# Nanobody CDR Replacements on the Helical Face of Dodo

The target is the putative peptidyl-prolyl cis-trans isomerase dodo, a member of the enzyme family that flips the peptide bond before proline. The binder is a nanobody. Every structure and every binding outcome below was computed, and none was measured in the laboratory.

Target sequence: MPDAEQLPDGWEKRTSRSTGMSYYLNMYTKESQWDQPTEPAKKAGGGSAGGGDAPDEVHCLHLLVKHKGSRRPSSWREANITRTKEEAQLLLEVYRNKIVQQEATFDELARSYSDCSSAKRGGDLGKFGRGQMQAAFEDAAFKLNVNQLSGIVDSDSGLHIILRKA

Starting nanobody: QVQLVESGGGLVQPGGSLRLSCVDSRSDFSHFYPNWYRQAPGKERELVAALTPGQRALYADSVKGRFTISRDNAKNTVYLQMRDLKPEDTAVYYCNLLDYRRGRLGPWGQGTQVTVSS

The predicted pose of the binder on its target:
């Protein structure tokens, strides 16, 4: 069977040496998934109009799940975050699935489960331009269409899902 | 009292098979996403298999193709079917349930020993 070296264009396999779990990174969007991809990585969601013309500012919500490898592994929910990065990704897959299935709203889940202080605002980060957020977060956010929900985005703060409002 | 009870371990020769079981006594089993971990002597506990939404399963590279995780919600039971066992699979195996509402695992049980030796 093909191994990670046979991935479709635009994907990169990453493996945690401490846990042995692998995941797959979309090199265009910086989103990751557990399942081995079978199609080339989708580029940013800029569709027909969004080629090279990114907006100057975006308005996004986010839900952050930190893990023991996060830059600051603590939050308003938990003084000492011990979950692994793999567990954080599993949690975000659950939360994302609930949003997609309309079992909960992004706002509800962010208020309850986000490790960011923006949780009290439903994950609302307000408007921001380039150069204001961590690079991986910025890259993912600016590639979303309005009302688009991201996959899982990995930054030094932890793992995120992002919803672009404007 | 909530307890995870792992069973099904034992001594097996290389190439053999075992089926591990994990029973949770709680009535809200469906709110949890089950995982299997293992811990070899002198090593940290590592994730081996996990169920995710949509009845999908994830596996460590070292066991992919050989191990299968499944669940039976009617019996509050999680299974780990292990085939083609190798000496490096020797470890204590633990199940745990990821509680998405709390964002963490529950307490660990005693685990079940798997020993792969000729």
């Amino acid at each position: 069977m093909p191994d990670a070296e046979q991935l479709p264009d635009g994907w990169e396999k990453r493996t945690s040496r401490s846990t042995g779990m692998s995941y797959y990174l979309n090199m265009y969007t910086k989103e990751s998934q557990w399942d081995q991809p079978t199609e080339p990585a989708k580029k940013a969601g800029g569709g027909s109009a969004g080629g090279g013309d990114a907006p100057d500012e975006v308005h996004c919500l986010h839900l952050l799940v930190k893990h023991k490898g996060s830059r600051r592994p603590s939050s308003w929910r938990e003084a000492n975050i011990t979950r692994t990065k793999e567990e954080a990704q599993l949690l975000l897959e659950v939360y994302r699935n609930k949003i997609v299935q309309q079992e909960a709203t992004f706002d509800e889940l962010a208020r309850s489960y986000s490790d960011c202080s923006s949780a009290k605002r439903g994950g609302d980060l307000g408007k921001f331009g380039r150069g204001q957020m961590q690079a991986a977060f910025e890259d993912a956010a600016f590639k979303l269409n309005v009302n688009q929900l991201s996959g899982i985005v990995d930054s030094d703060s932890g793992l995120h899902i992002i919803l672009r409002k404007a | 009292q909530v307890q995870l009870v792992e069973s099904g371990g034992g001594l097996v020769q290389p190439g053999g098979s075992l089926r591990l079981s994990c029973v949770d006594s709680r009535s809200d089993f469906s709110h949890f996403y089950p995982n299997w971990y293992r811990q070899a002597p002198g090593k940290e506990r590592e994730l081996v298999a996990a169920l995710t939404p949509g009845q999908r399963a994830l596996y460590a590279d070292s066991v992919k193709g050989r191990f299968t995780i499944s669940r039976d919600n009617a019996k509050n039971t999680v299974y780990l079917q292990m085939r083609d066992l190798k000496p490096e699979d020797t470890a204590v195996y633990y199940c745990n349930l990821l509680d998405y509402r709390r964002g963490r695992l529950g307490p660990w049980g005693q685990g079940t020993q798997v020993t792969v030796s000729s």

Residues are numbered sequentially along each chain as shown.

The starting design sat mainly on a helical stretch of the target running from E87 to K98. From the binder's CDR3, L98 rested on the target's L90 and L91, while Y100 covered V94, Y95 and K98 and also made a backbone hydrogen bond to Y95. Nearby, the binder's R101 lay against Y113, G103 made a backbone hydrogen bond to R83, and L105 lay against E87. The binder's Y33 in CDR1 touched V94, and Y37 in the framework hydrogen-bonded to E87.

CDR2 supplied much of the rest. The binder's A50 met L90, and P53 met E93, V94 and N97. A second contact area lay much earlier in the target's sequence: there L47 touched M21, L58 touched W34, R56 paired with D35 as well as E93, and D61 paired with K13.

Each design below was made from the running best, called the reference. At the outset, the reference was the starting design.

## Design 1: D99W

Relative to the reference, D99W was predicted to bind worse. D99 sits in CDR3 between L98 and Y100, yet it only grazed the target's L91. With tryptophan there, the model no longer settled on a reliable placement. A likely reason is bulk: a very large side chain was put where a small one had made little contact. The starting design remained the reference.

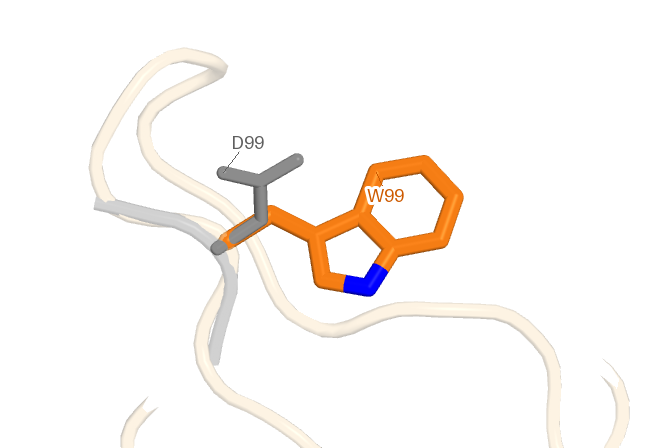
Close-up of D99W, with the old side chain in gray and the new one in orange; target residues are blue in these views, but none is close enough to be drawn here. Only one of the repeated predictions is pictured each time, with dashes for its possible hydrogen bonds; the text counts only contacts that most of the models share.

## Design 2: Y100S

Per the model, binding after Y100S moved far downward relative to the reference. In CDR3, Y100 had spread over the target's V94, Y95 and K98 and hydrogen-bonded to Y95 through its backbone. With serine, no dependable pose emerged, so no contacts can be read. The probable cause is the loss of a large aromatic surface, which a small polar side chain cannot replace. The reference did not change.

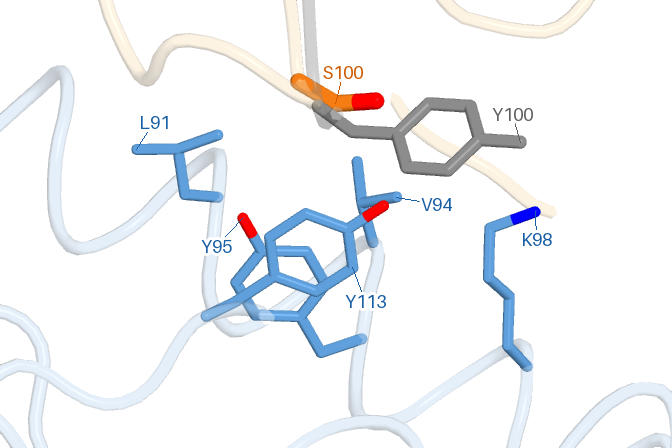
Close-up of Y100S beside the target's L91, V94, Y95, K98 and Y113.

## Design 3: L98W

With L98W, predicted binding came out far weaker than for the reference. The CDR3 residue L98 had been nestled against two target leucines, L90 and L91. Tryptophan is also hydrophobic, but the model could not place it with confidence. Since greasy character was kept, size is the likelier problem: the space that held leucine may not admit a double-ring side chain. The starting design stayed in place as the reference.

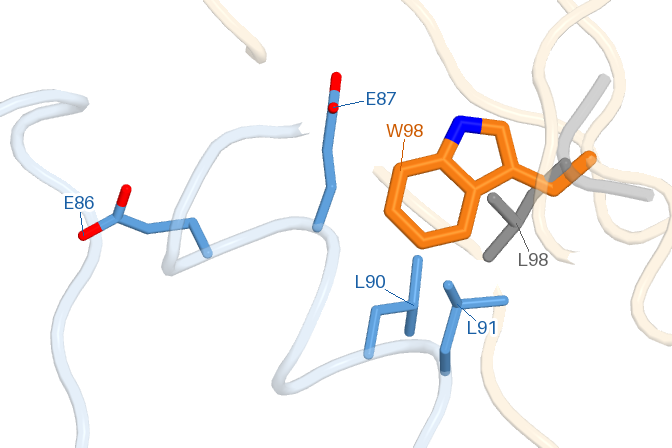
Close-up of L98W beside the target's E86, E87, L90 and L91.

## Design 4: P53I

On the matter of P53I, predicted binding suffered. P53 lies in CDR2 and had touched the target's E93, V94 and N97. Isoleucine kept N97, picked up K98, and gave up E93 and V94. The side chain's contacts thus shifted along the helix, with one hydrophobic partner lost, but whether that accounts for the decline is not something the contacts can settle. The reference was again unchanged.

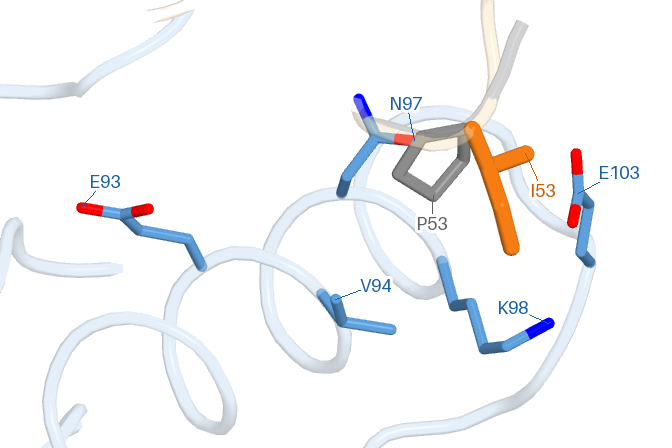
Close-up of P53I beside the target's E93, V94, N97, K98 and E103.

## Design 5: Y33I

Binding-wise, the Y33I variant was predicted to be improved. Y33, in CDR1, had touched only the target's V94. Isoleucine reached both V94 and L90, an aliphatic side chain meeting two others, and that hydrophobic match is the likely source of the gain. Elsewhere, the binder's L98 added contact with E87 and R101 gained a backbone hydrogen bond to R77, while P53 let go of N97. Y33I was carried forward, and the design bearing it became the reference.

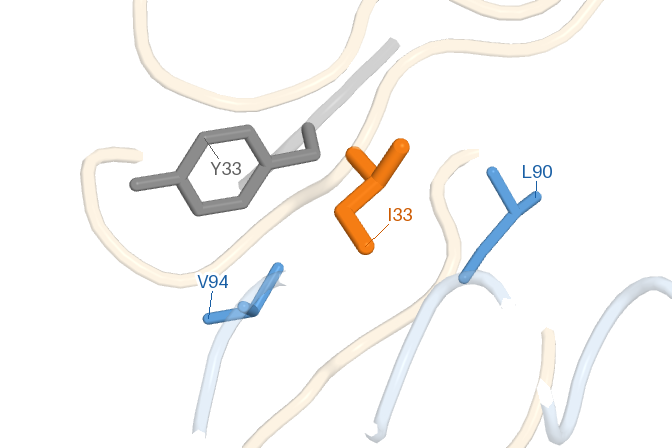
Close-up of Y33I beside the target's L90 and V94.

## Design 6: D99S

Relative to the reference, D99S was predicted to bind about the same. This was a second replacement at CDR3 position 99, and a small one. Both the aspartate and the serine merely brushed the target's L91, so the original negative charge was probably doing little there. Away from the edit, the binder's D61 formed a salt bridge with K13, with no clear benefit overall. D99 was kept, and the reference stood.

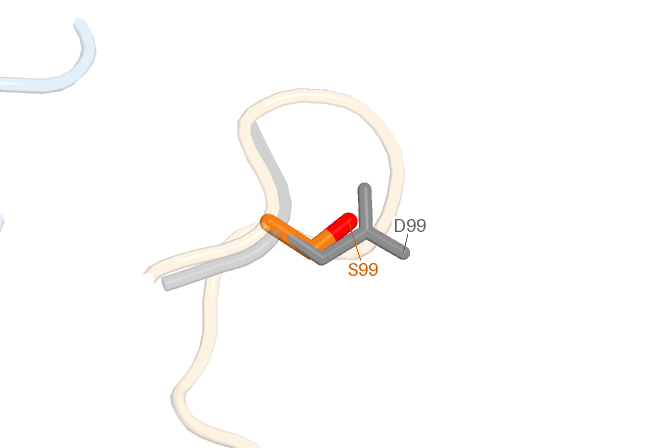
Close-up of D99S; no target residue is close enough to be drawn.

## Design 7: P53S

Per the model, binding after P53S moved neither up nor down to any clear degree, relative to the reference. In CDR2, P53 had by now kept only V94 among its target contacts, and serine held none steadily. Three salt bridges appeared elsewhere, each joining binder to target: R56 with E93, D61 with K13, and R104 with E78. These pairings of opposite charge may have offset the lost contact. P53 was retained, and the reference stayed as it was.

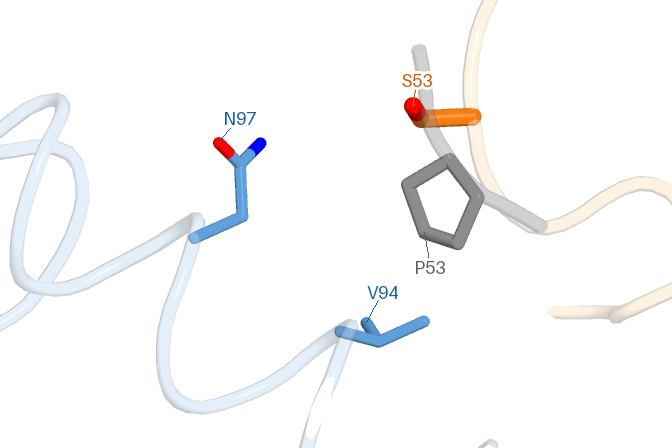
Close-up of P53S beside the target's V94 and N97.

## Design 8: Y59Q

With Y59Q, predicted binding came out about equal to the reference. Y59 is at the end of CDR2, where it only skimmed the target's M21. Glutamine did the same. An aromatic ring was exchanged for a polar chain with no visible consequence, presumably because this position was hardly engaged to begin with. The replacement was not carried forward.

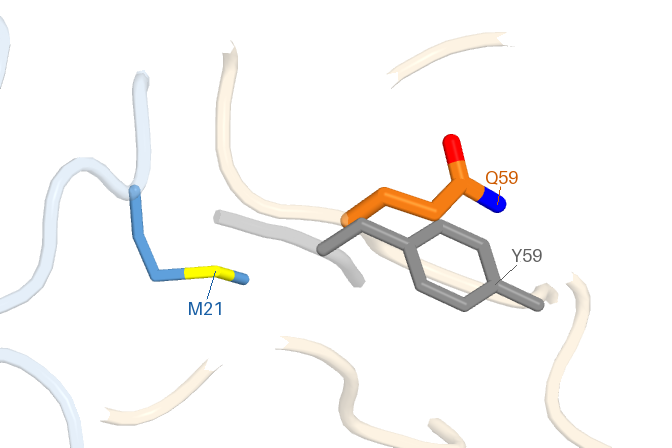
Close-up of Y59Q beside the target's M21.

## Design 9: Y100A

On the matter of Y100A, predicted binding suffered badly. In the reference, the CDR3 tyrosine covered V94, Y95 and K98 of the target, hydrogen-bonded to K98, and made its backbone hydrogen bond to Y95. Alanine kept only that last bond. This makes the comparison instructive: the backbone link survived and predicted binding still fell sharply, which suggests that the tyrosine side chain carried most of the value. Y100 remained in the reference.

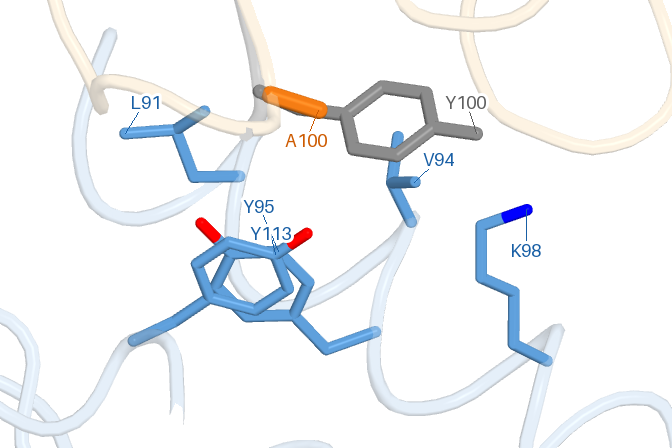
Close-up of Y100A beside the target's L91, V94, Y95, K98 and Y113.

## Design 10: L105H

Binding-wise, the L105H variant was predicted to be impaired. L105, late in CDR3, lay against the target's E87. Histidine, a ring-bearing and more polar side chain, scarcely reached it. The weakened contact with E87 is the plainest explanation on offer. L105 stayed, and the reference was unaltered.

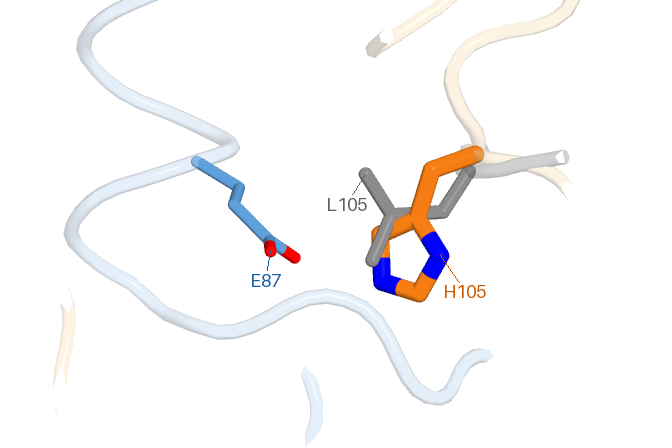
Close-up of L105H beside the target's E87.

## Design 11: Y100D + G103D

Relative to the reference, Y100D + G103D was predicted to bind far worse. Both positions are in CDR3. Y100 had its broad contact with V94, Y95 and K98, and G103 made a backbone hydrogen bond to the target's R83. With two aspartates, neither residue had a trustworthy placement. Losing the aromatic side chain at 100 likely mattered, as with the other small replacements there, but the share due to G103D cannot be separated. The reference held.

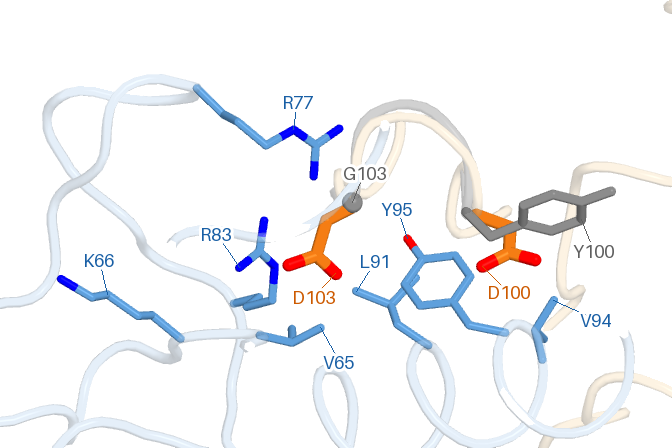
Close-up of Y100D and G103D, with the variant laid onto the earlier design's pose, beside the target's V65, K66, R77, R83, L91, V94 and Y95.

## Design 12: L58F

Per the model, binding after L58F moved upward relative to the reference. In CDR2, L58 had rested on the target's W34. Phenylalanine left that residue and came just within reach of L90, on the helix. On paper this is a contact given up for a fainter one, so the listed contacts do not explain the gain. L58F was carried forward, and the reference now held Y33I and L58F.

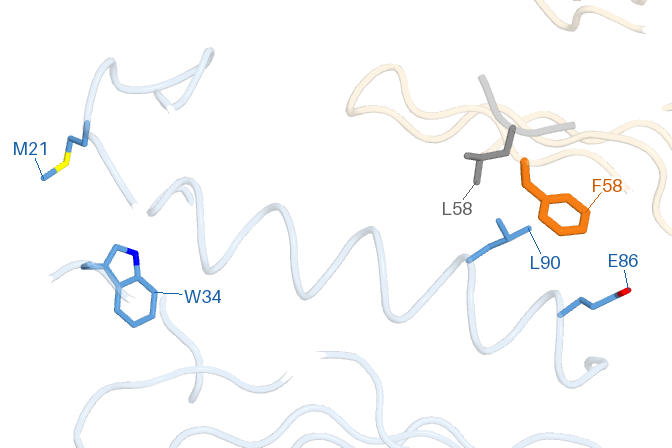
Close-up of L58F beside the target's M21, W34, E86 and L90.

## Design 13: R101K + L105G

With R101K + L105G, predicted binding came out weaker than for the reference. Both residues are in CDR3. Lysine at 101 preserved what arginine had done, with a backbone hydrogen bond to the target's R77 and contact with Y113. Glycine at 105 has no side chain, and the contact with E87 vanished. That loss is the more visible change, though the pair was never split to test it. Neither replacement was kept.

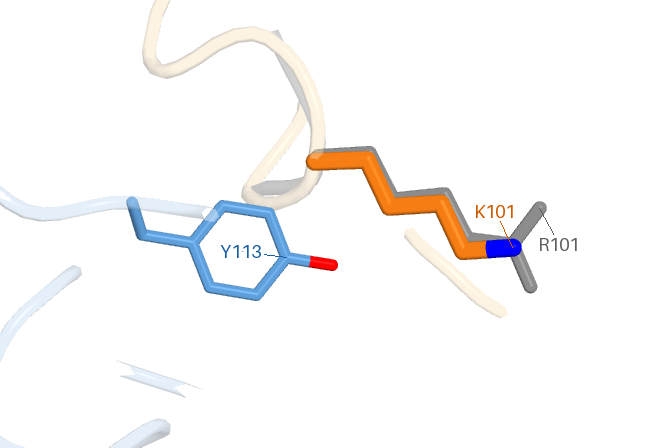
Close-up of R101K beside the target's Y113.

## Design 14: T52I + R56L

On the matter of T52I + R56L, predicted binding was essentially unaffected. Both positions are in CDR2. T52 had touched the target's V94, and isoleucine widened that to L90, E93 and V94. R56 had no steady partner in this reference, and leucine found none either. The extra contact at 52 brought no visible return, and the contacts do not say why. The reference kept T52 and R56.

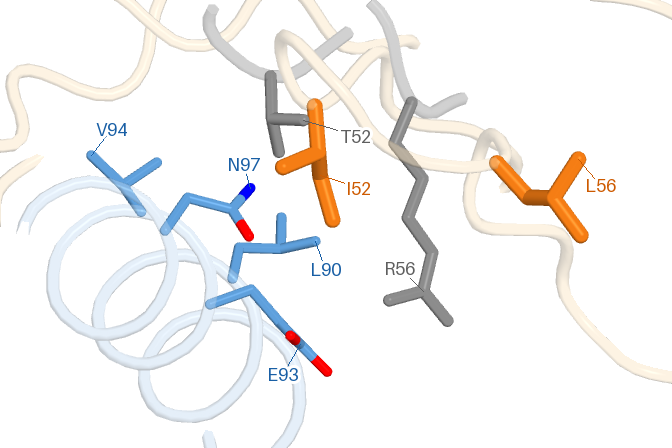
Close-up of T52I and R56L beside the target's L90, E93, V94 and N97.

## Design 15: Y100T + G103Y

Binding-wise, the Y100T + G103Y variant was predicted to be badly impaired. The CDR3 tyrosine's contacts with V94, Y95 and K98 and the backbone bond from G103 to the target's R83 could no longer be read, because the model found no stable arrangement. Threonine is probably too small to stand in for tyrosine's ring, and a new tyrosine three positions along evidently did not make up for it. The effect of G103Y alone remains unknown. The reference was untouched.

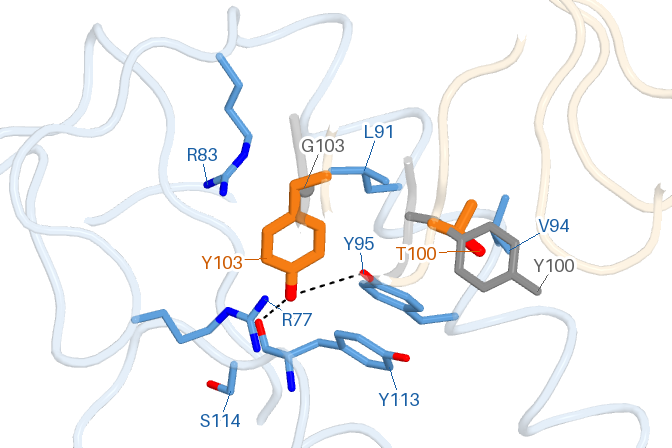
Close-up of Y100T and G103Y beside the target's R77, R83, L91, V94, Y95, Y113 and S114.

## Design 16: G54D + L105Q

Relative to the reference, G54D + L105Q was predicted to bind better. In CDR2, G54 had only grazed the target's R17 and N97, whereas aspartate lay squarely against N97. In CDR3, glutamine kept L105's contact with E87 and added a hydrogen bond to it. Polar side chains facing polar partners may account for the gain, but the two edits came together and neither can claim it.

Other binder residues shifted as well. L47 met E86, F58 met E93, and R56 hydrogen-bonded to the backbone of E93, while P53 loosened from V94. Both replacements were carried forward, joining Y33I and L58F in the reference.

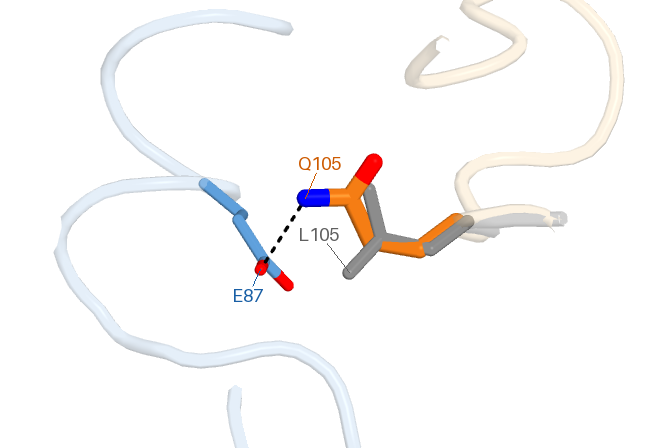
Close-up of L105Q beside the target's E87.

## Design 17: L98R

Per the model, binding after L98R moved far downward relative to the reference. L98 was now in contact with the target's E87, L90 and L91. With arginine, no credible pose was found. A long, charged side chain probably sits poorly against two leucines, even with a glutamate close by. L98 stayed in the reference.

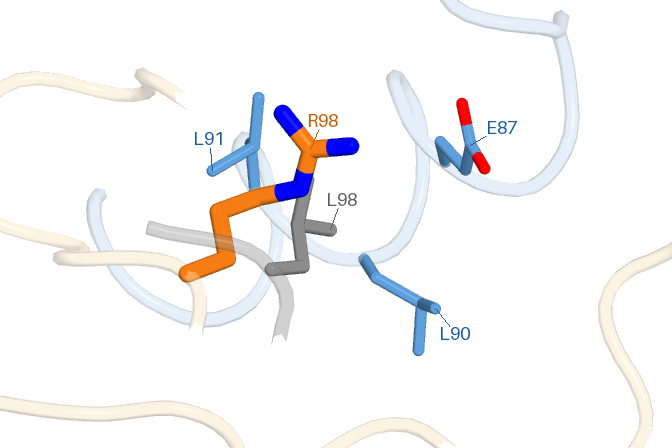
Close-up of L98R beside the target's E87, L90 and L91.

## Design 18: P53N

With P53N, predicted binding came out weaker than for the reference. The CDR2 proline had only light contact with V94, and asparagine touched V94 and K98 just as lightly. Elsewhere, the binder's L47 lost its contact with E86. That may have contributed, but the changes at position 53 itself are too faint to explain the result. The reference was left standing.

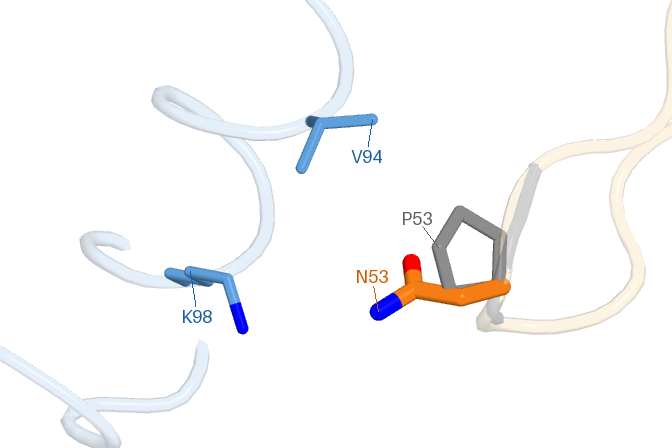
Close-up of P53N, with the old binder laid onto the new pose, beside the target's V94 and K98.

## The final sequence

The best design of the series was therefore the one carrying Y33I, L58F, G54D and L105Q. Its binding was predicted to be far stronger than that of the starting design, and its modelled interface was confident.

Final nanobody: QVQLVESGGGLVQPGGSLRLSCVDSRSDFSHFIPNWYRQAPGKERELVAALTPDQRAFYADSVKGRFTISRDNAKNTVYLQMRDLKPEDTAVYYCNLLDYRRGRQGPWGQGTQVTVSS

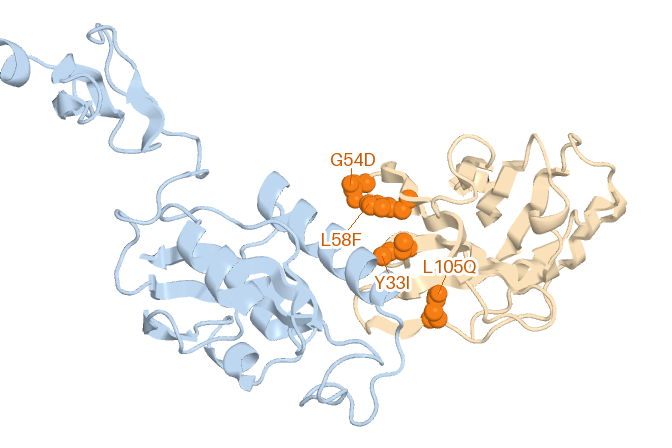
The whole final complex, with the target in pale blue, the binder in pale orange, and the side chains that differ from the start shown as orange spheres.

## What this target wants from a binder

The predictions favor a binder centered on the target's helix, with CDR3 as its anchor. Position 100 calls for a large aromatic side chain, the original tyrosine, over V94, Y95 and K98. Serine and alanine each carried a large predicted cost there, as did aspartate and threonine in paired designs. Position 98 calls for leucine against L90 and L91; tryptophan and arginine were both predicted to be far worse, so neither extra bulk nor charge is advisable.

Around that anchor, position 33 favors a compact aliphatic residue that can reach L90 and V94. Position 105 should keep its hold on E87. Histidine weakened that contact and the prediction with it, and glycine did likewise in a pair, while glutamine kept it within a favorable pair. Aspartate at 54, facing N97, belongs to that same pair, so its own worth is unproven. Phenylalanine at 58 is favored, for reasons the contacts leave open.

Position 53 is best left as proline: in the predictions serine was neutral, and isoleucine and asparagine were worse. Position 99 tolerates serine but not tryptophan, and position 59 appears indifferent to glutamine. Glycine at 103 was changed only alongside Y100, so keeping it is a precaution rather than a demonstrated need.

The broader lesson the predictions favor is to match hydrophobic side chains of the right size to the leucine and valine patch, try polar ones beside E87 and N97, and avoid trading away the central tyrosine.